# Nanobody edits at the helix and strand surface of a Lysobacter DUF4019 protein

The surface covered by the nanobody spans helices and neighbouring strands of a DUF4019 domain-containing protein from Lysobacter. It mixes nonpolar side chains with charged and polar groups. All structures and effects on binding described here are computed, and none comes from an experiment.

Target sequence: MPGMNISHDAVPHVAALIRAAFRLLEEIDNGRMLDIWERASESARRMVPPQEVATAIVPFRESQGALVSRDWVGARRDPAEPQYLRLTFQSRFAGWVGEEMVTLEQEADGIWRLAGYGVLPADALDA

Starting nanobody: QVQLQESGGGLVQPGGSLRLSCAASGTDIEYNLMGWYRQAPGKERELVASIFNRAVTRYAESVEGRFTISRDNVKNTLYLQMNSLKPEDTAMYYCRDRVRLSWGQGTQVTVSS

Predicted structure:
Amino acid sequence: MPGMNISHDAVPHVAALIRAAFRLLEEIDNGRMLDIWERASESARRMVPPQEVATAIVPFRESQGALVSRDWVGARRDPAEPQYLRLTFQSRFAGWVGEEMVTLEQEADGIWRLAGYGVLPADALDA
Amino acid sequence: QVQLQESGGGLVQPGGSLRLSCAASGTDIEYNLMGWYRQAPGKERELVASIFNRAVTRYAESVEGRFTISRDNVKNTLYLQMNSLKPEDTAMYYCRDRVRLSWGQGTQVTVSS
């Protein structure tokens, strides 16, 4: 576990979800977005099929270059939608700096699955 | 701090058209999964349309062929063009950034003769 603080409403199982998100981000780094989205939550796959996500994200991630650093910086859970967890990372690649977000969804079987991936470049944060 | 502000709702007769807008800040909608949802009185919110990247779109069966989701990356604004409106389309419409799990405050669409 990195030396980051976990919020008061984050229980020890959130640390395991943060580790899972780091593993998902590593898969994205290695061009395996198709594989991880095939196992995404049902609601996510209904919104975007795995091939379409991979077609957009794999070339985008490749264009950013090698990973330099990635730090978990936050977790958010809306009590109105407790099945979701948003994890935010400050990420630096050779050609890109910004935030990465990984959204996880707990499905009826109790398993937390990938439900979203998004980015916000550092210059858009300043806008 | 994602902010989403919907606009463009109103009262319209059956068969009419409206265009909803969702101005976004604190997020870059180009690579995010964005969607429009609606909630009619007494019902749960339901996904109406979603967009990923410029061209990957999906629609609820009840609106397919009548509604078109789109976005303008320069304005960072999501749109929902609603044509051939029916009374059952009456609802509060919300845009959502699925990745950041943010909701706007909503805009009311009322389809009534």

Residues are numbered sequentially along each chain, without an antibody numbering scheme. Every edit is made in the binder and compared with the working design, the best one up to that point.

## CDR3 and CDR2 at the strands and helices

R100Q replaces a CDR3 arginine that touches target Met101 and hydrogen-bonds through its backbone to target Arg86. Predicted binding improves, and the edit is kept. Gln100 hydrogen-bonds to Arg86, while binder Leu101 gains contact with target Leu85 and Arg86. Removing a positive charge beside a target arginine probably lets the loop settle closer.

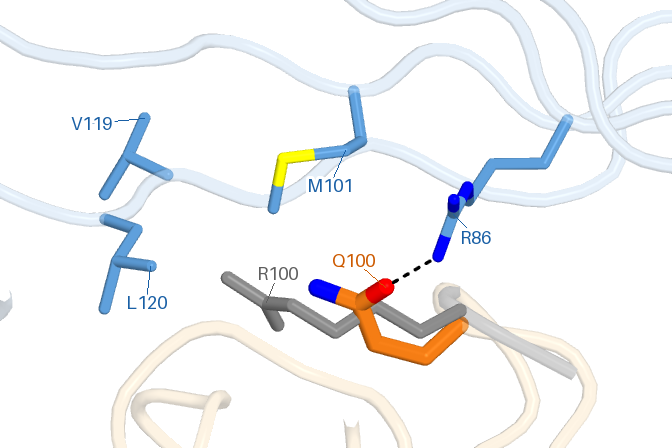
R100Q near target Arg86 and Met101, with the old side chain gray, the new one orange and target residues blue. In every panel, a dashed line is a polar contact in that particular model; a bond that most other predictions lack is treated as absent in the text.

V56F alters a CDR2 valine that has no consistent target contact in the working design. The variant is predicted to strengthen binding and is carried forward. Phe56 lies against target Val48, Pro49 and Glu52. The ring's longer reach may account for the gain, although a few contacts elsewhere are lost.

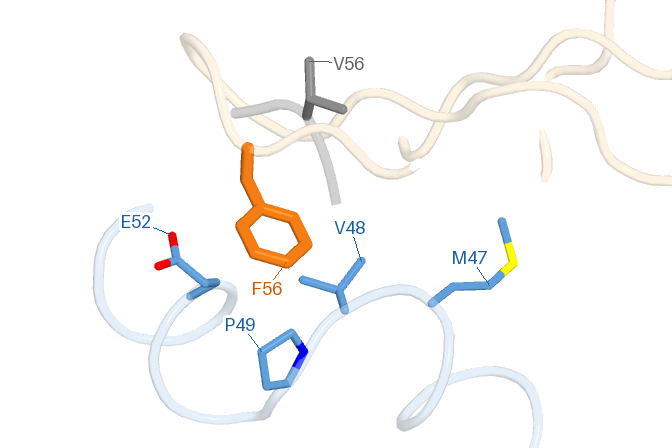
V56F beside target Val48, Pro49 and Glu52.

F52P removes a CDR2 ring that rests on target Val48, Val53 and Ala56. Expected affinity is much lower. The variant cannot be placed reliably on the target. Proline likely leaves this nonpolar patch uncovered and may also distort the loop.

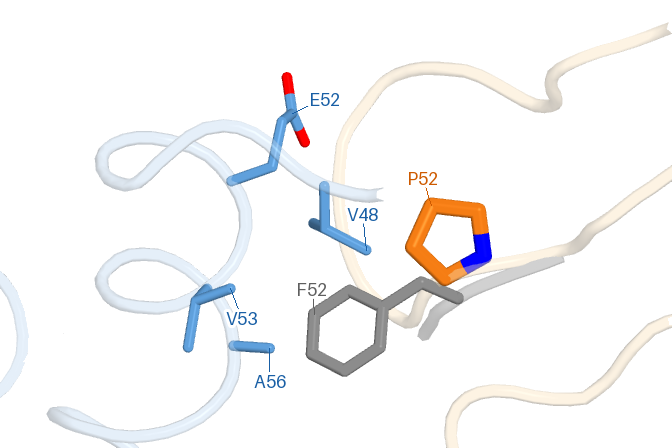
F52P, overlaid on the working design's pose, with target Val48, Val53 and Ala56.

R96L changes the CDR3 arginine that forms a salt bridge with target Glu81. Modelled binding worsens sharply. No dependable binding geometry emerges, so the cause is uncertain, but a purely nonpolar side chain may be ill suited to a site near a carboxylate.

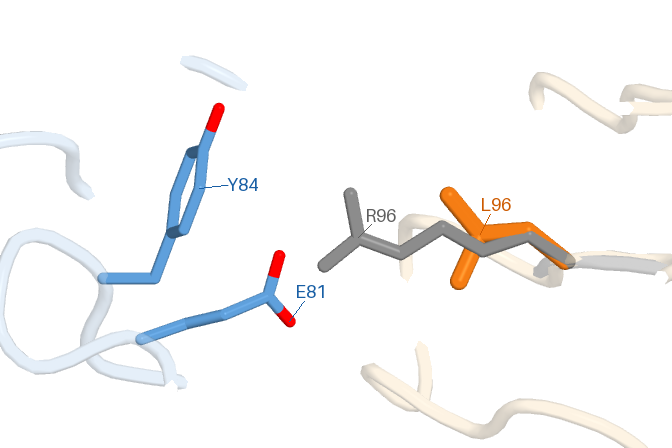
R96L, overlaid on the working design's pose, with target Glu81 and Tyr84.

R98G strips away a CDR3 side chain that hydrogen-bonds to target Ser43 and Tyr84, touches Met47 and pairs with Glu105. The predicted effect is a large reduction in binding. The complex no longer has a well-defined arrangement. Glycine offers neither charge nor reach, so it presumably cannot link the target's helix and strands as arginine does.

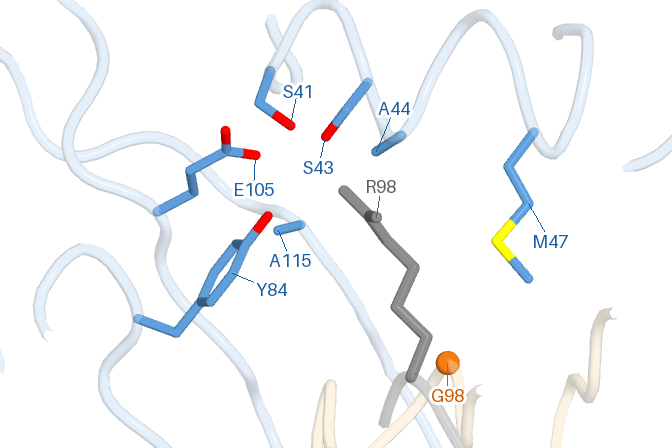
R98G among target Ser43, Met47, Tyr84 and Glu105.

F56R puts a charged residue in place of the ring lying against target Val48, Pro49 and Glu52. Computed affinity is similar, and the working design retains Phe56. Arg56 only grazes Glu52, but binder Ala55 now meets that residue, Phe52 reaches target Ile57, and Ser50 bonds to the target Met47 backbone. These adjustments may offset the loss of the ring.

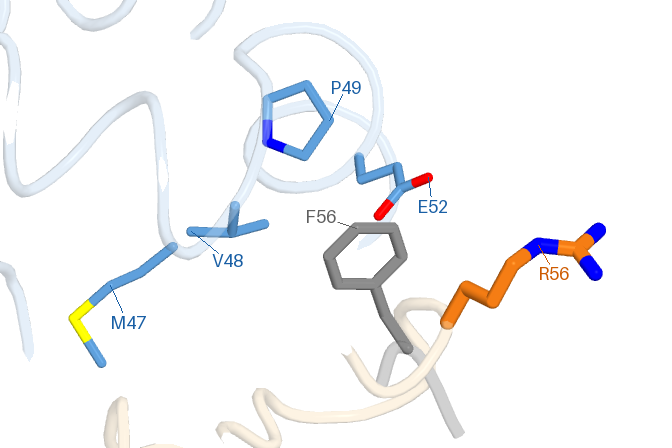
F56R beside target Val48, Pro49 and Glu52.

R58Y exchanges a CDR2 arginine that hydrogen-bonds to the backbone of target Arg46. Predicted binding deteriorates greatly, and the edit is dropped. The binder's position becomes uncertain. A rigid tyrosine probably cannot meet the backbone at the end of this helix as the flexible arginine does.

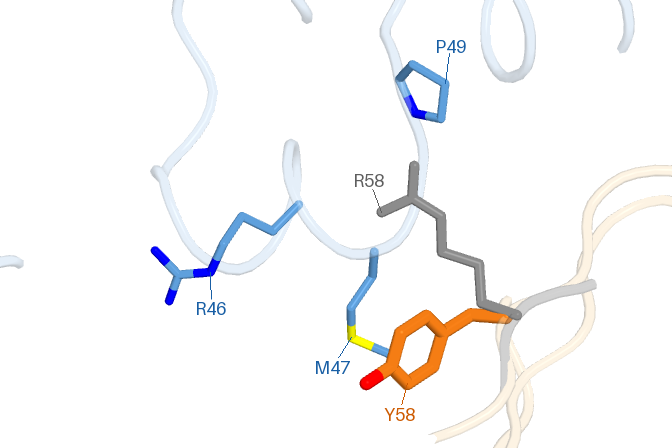
R58Y, overlaid on the working design's pose, with target Arg46, Met47 and Pro49.

## CDR1 and CDR3 along the strands

I29L swaps a CDR1 isoleucine with no persistent target contact for its isomer. The variant is predicted to improve binding greatly and becomes the working design. Leu29 touches target Met101 and Gly118. Around it, binder Thr27 meets target Leu120, Tyr31 meets Ala56, and Glu30 forms a backbone-to-backbone hydrogen bond with Val119. Moving the side-chain branch away from the backbone seems to let CDR1 lie along the target strand.

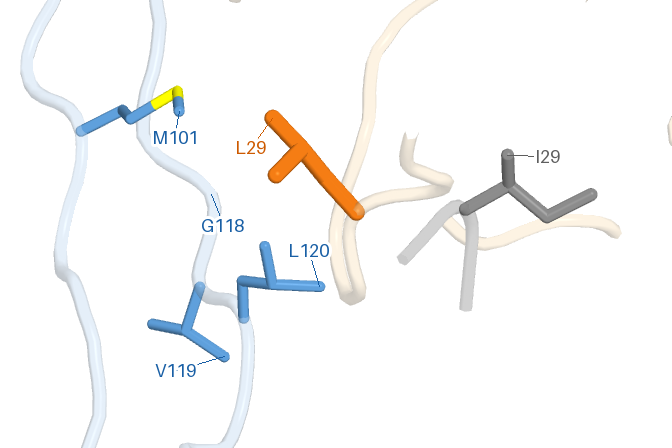
I29L with target Met101, Gly118, Val119 and Leu120.

R98P replaces an arginine that now hydrogen-bonds to target Ser41, Ser43 and the Ala115 backbone, touches Ala44 and Met47, and pairs with Glu105. Expected affinity is far lower, so Arg98 stays. Pro98 keeps only the Met47 contact, and CDR1 loses its backbone bond to target Val119. The missing polar network is the likely cause, with effects that reach beyond CDR3.

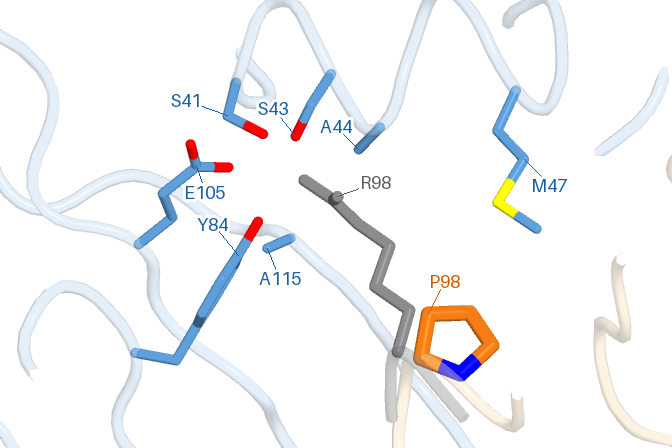
R98P among target Ser41, Ser43, Met47, Glu105 and Ala115.

Y31T shrinks a CDR1 residue that spans target Ala56, Ile57, Phe60 and Val119. Modelled binding weakens substantially, and the edit is discarded. Thr31 still touches Ile57 and Phe60 and bonds to the Val119 backbone, but the neighbouring bond from binder Glu30 disappears, as does the contact of Thr27 with target Leu120. Threonine appears too short to fill the space between helix and strand.

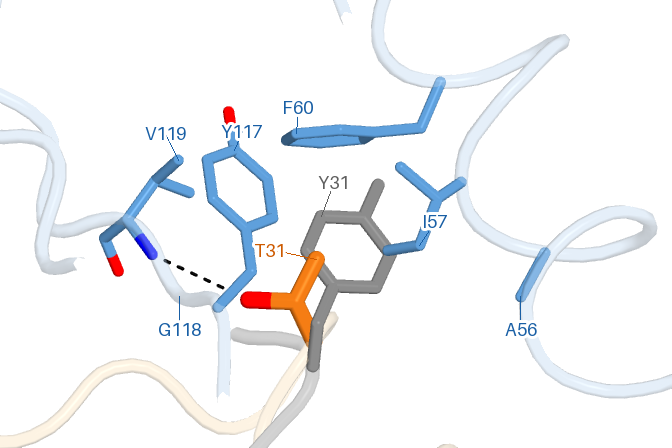
Y31T with target Ala56, Ile57, Phe60 and Val119.

Y31V tries a nonpolar residue in place of the same tyrosine, against the same target patch. It too is predicted to reduce binding greatly and is not kept. Val31 touches Ile57 and Val119 but misses Ala56 and Phe60. Since polar and nonpolar replacements of similar size both lose ground, the breadth of the ring probably matters.

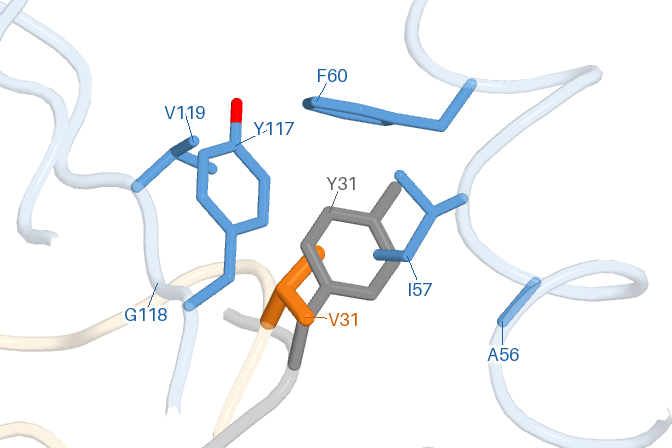
Y31V with target Ala56, Ile57, Phe60 and Val119.

L101Y enlarges a CDR3 leucine that sits against target Tyr84, Leu85, Arg86 and Thr103 and bonds through its backbone to Arg76. Computed affinity is much lower, leaving the working design unchanged. No trustworthy placement is found. The site may be too confined for a tyrosine ring.

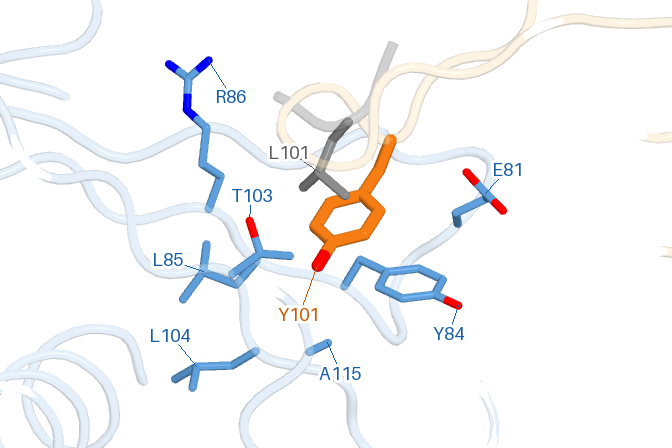
L101Y, overlaid on the working design's pose, with target Tyr84, Leu85, Arg86 and Thr103.

## The surfaces around target Pro49 and Val119

F56M substitutes a flexible nonpolar chain for the ring against target Val48, Pro49 and Glu52. Predicted binding worsens severely, and Phe56 remains. The variant has no reliable bound orientation. The contacts do not explain this, since arginine was tolerated here in an earlier working design despite hardly touching the target.

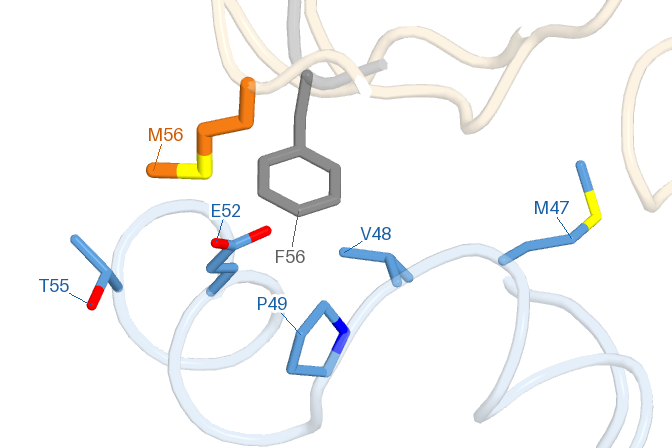
F56M beside target Val48, Pro49 and Glu52.

E30R reverses the charge of the CDR1 residue that touches target Val119 and pairs with its backbone. The expected result is a large loss of binding, so the edit is set aside. Arg30 has no lasting target contact, and binder Thr27 and Leu29 lose target Leu120 and Met101, respectively. Although the lost hydrogen bond involves only backbone atoms, the side chain may help position the loop to make it.

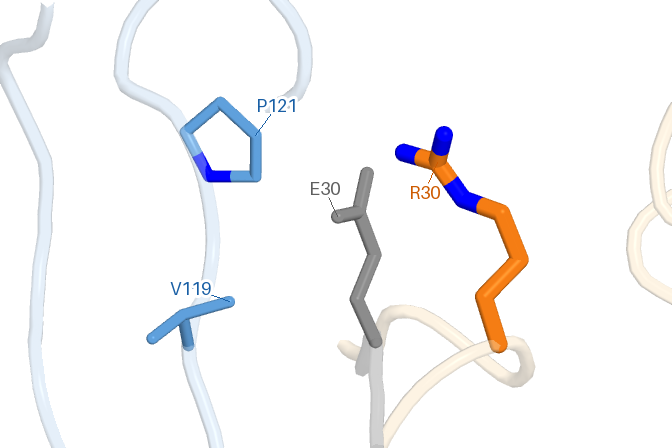
E30R near target Val119 and Pro121.

E30Q neutralizes the same glutamate beside target Val119 while keeping nearly the same shape. Modelled affinity is again far lower, and Glu30 is retained. Gln30 likewise loses its hold on the target, and binder Tyr31 parts from Val119. This suggests that the negative charge matters, although no salt bridge to the target accounts for it.

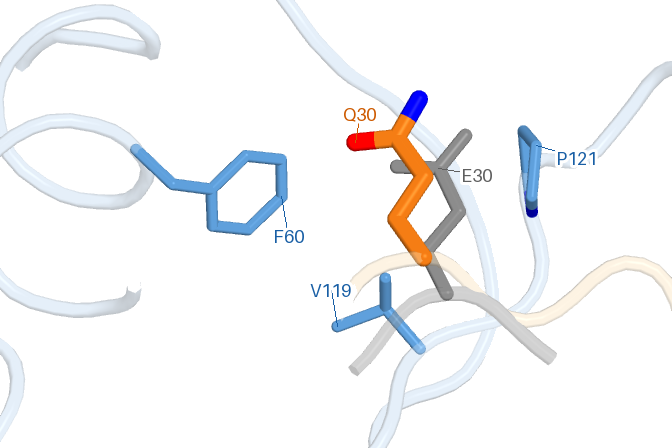
E30Q near target Phe60, Val119 and Pro121.

## The surfaces around target Tyr84 and Met47

R96H replaces the arginine that pairs with target Glu81 and now also touches Tyr84. Predicted binding improves, and the edit joins the working design. His96 makes no regular target contact, while binder Leu33 gains target Trp37. The salt bridge is thus dispensable in this design. A compact polar residue may let nearby parts of the binder fit better, though the contacts do not fully explain why histidine and leucine differ so much.

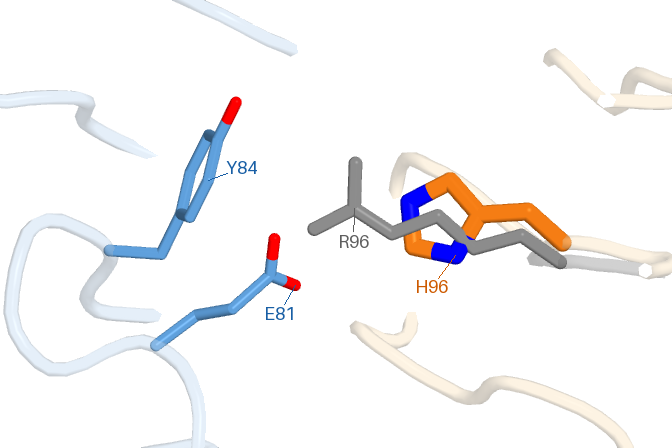
R96H near target Glu81 and Tyr84.

R98P is now made alongside His96, where the arginine bonds to target Ser43 and the Ala115 backbone, touches Met47 and Tyr84, and pairs with Glu105. The variant is predicted to reduce binding greatly and is not adopted. This time no credible complex is obtained, consistent with a continuing reliance on the arginine's polar network.

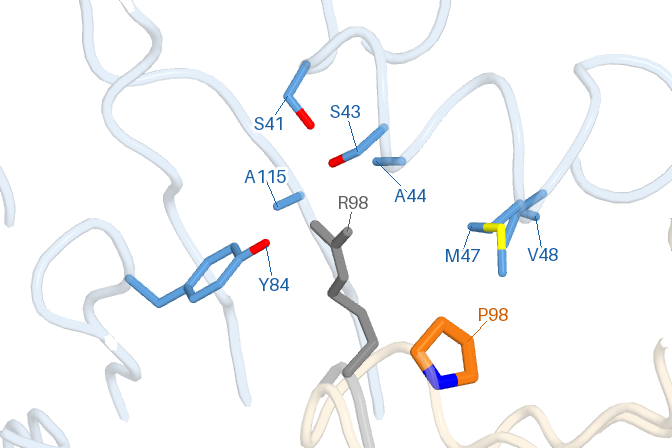
R98P among target Ser43, Met47, Tyr84 and Ala115.

L33V shortens a CDR1 leucine that touches target Trp37, Met47 and Val48. Expected affinity is lower, so Leu33 stays. Val33 keeps Met47 and Val48 but loses Trp37. Binder Phe56 also parts from Val48, and Arg58 loses a bond to the target Arg45 backbone. Leucine's extra length probably helps fill this nonpolar site.

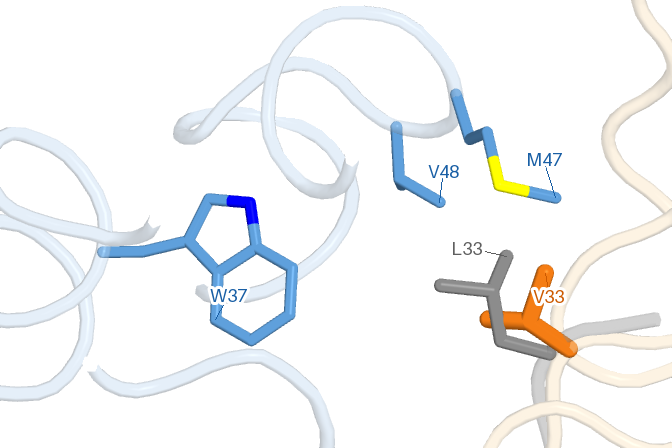
L33V with target Trp37, Met47 and Val48.

## The whole interface

The best design overall is I29L+V56F+R96H+R100Q. It is predicted to bind far better than the starting nanobody, and its interface is modelled with confidence.

Final nanobody: QVQLQESGGGLVQPGGSLRLSCAASGTDLEYNLMGWYRQAPGKERELVASIFNRAFTRYAESVEGRFTISRDNVKNTLYLQMNSLKPEDTAMYYCHDRVQLSWGQGTQVTVSS

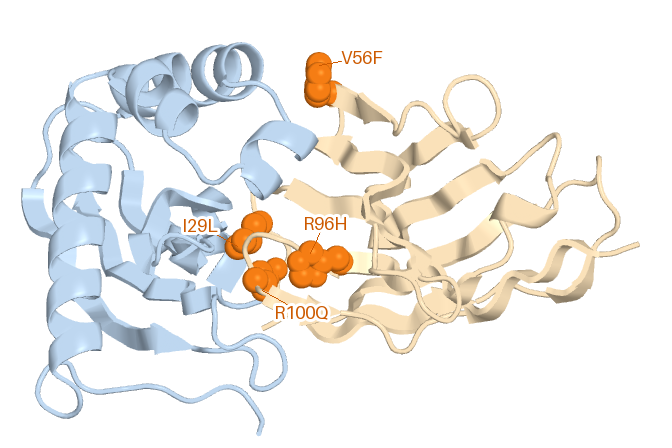
The final complex, with the target pale blue, the binder pale orange and the side chains that differ from the start as orange spheres.

On the target's helices, the predictions favor large nonpolar or aromatic binder residues: Leu33 against Trp37, Met47 and Val48, Phe52 against Val48, Val53 and Ala56, and Tyr31 spanning Ile57, Phe60 and the strand residue Val119. Smaller replacements fare worse at each of these positions. Binder position 56 follows no simple rule, with phenylalanine favored, arginine comparable and methionine strongly disfavored.

Along the strands, the predictions favor leucine at binder position 29, against target Met101, and glutamate at 30, pairing with the Val119 backbone. They also prefer leucine to the bulkier tyrosine at 101, and neutral glutamine to arginine at 100, near target Arg86.

The favored polar anchors are binder Arg98, which links target Ser43, Glu105 and Ala115, and binder Arg58, which meets the backbone of target Arg45 and Arg46. Position 96 needs no salt bridge and does best with histidine. The changes the predictions argue against are leucine at 96, loss of either anchoring arginine, removal of the negative charge at 30, and shrinking the side chains that cover the helices.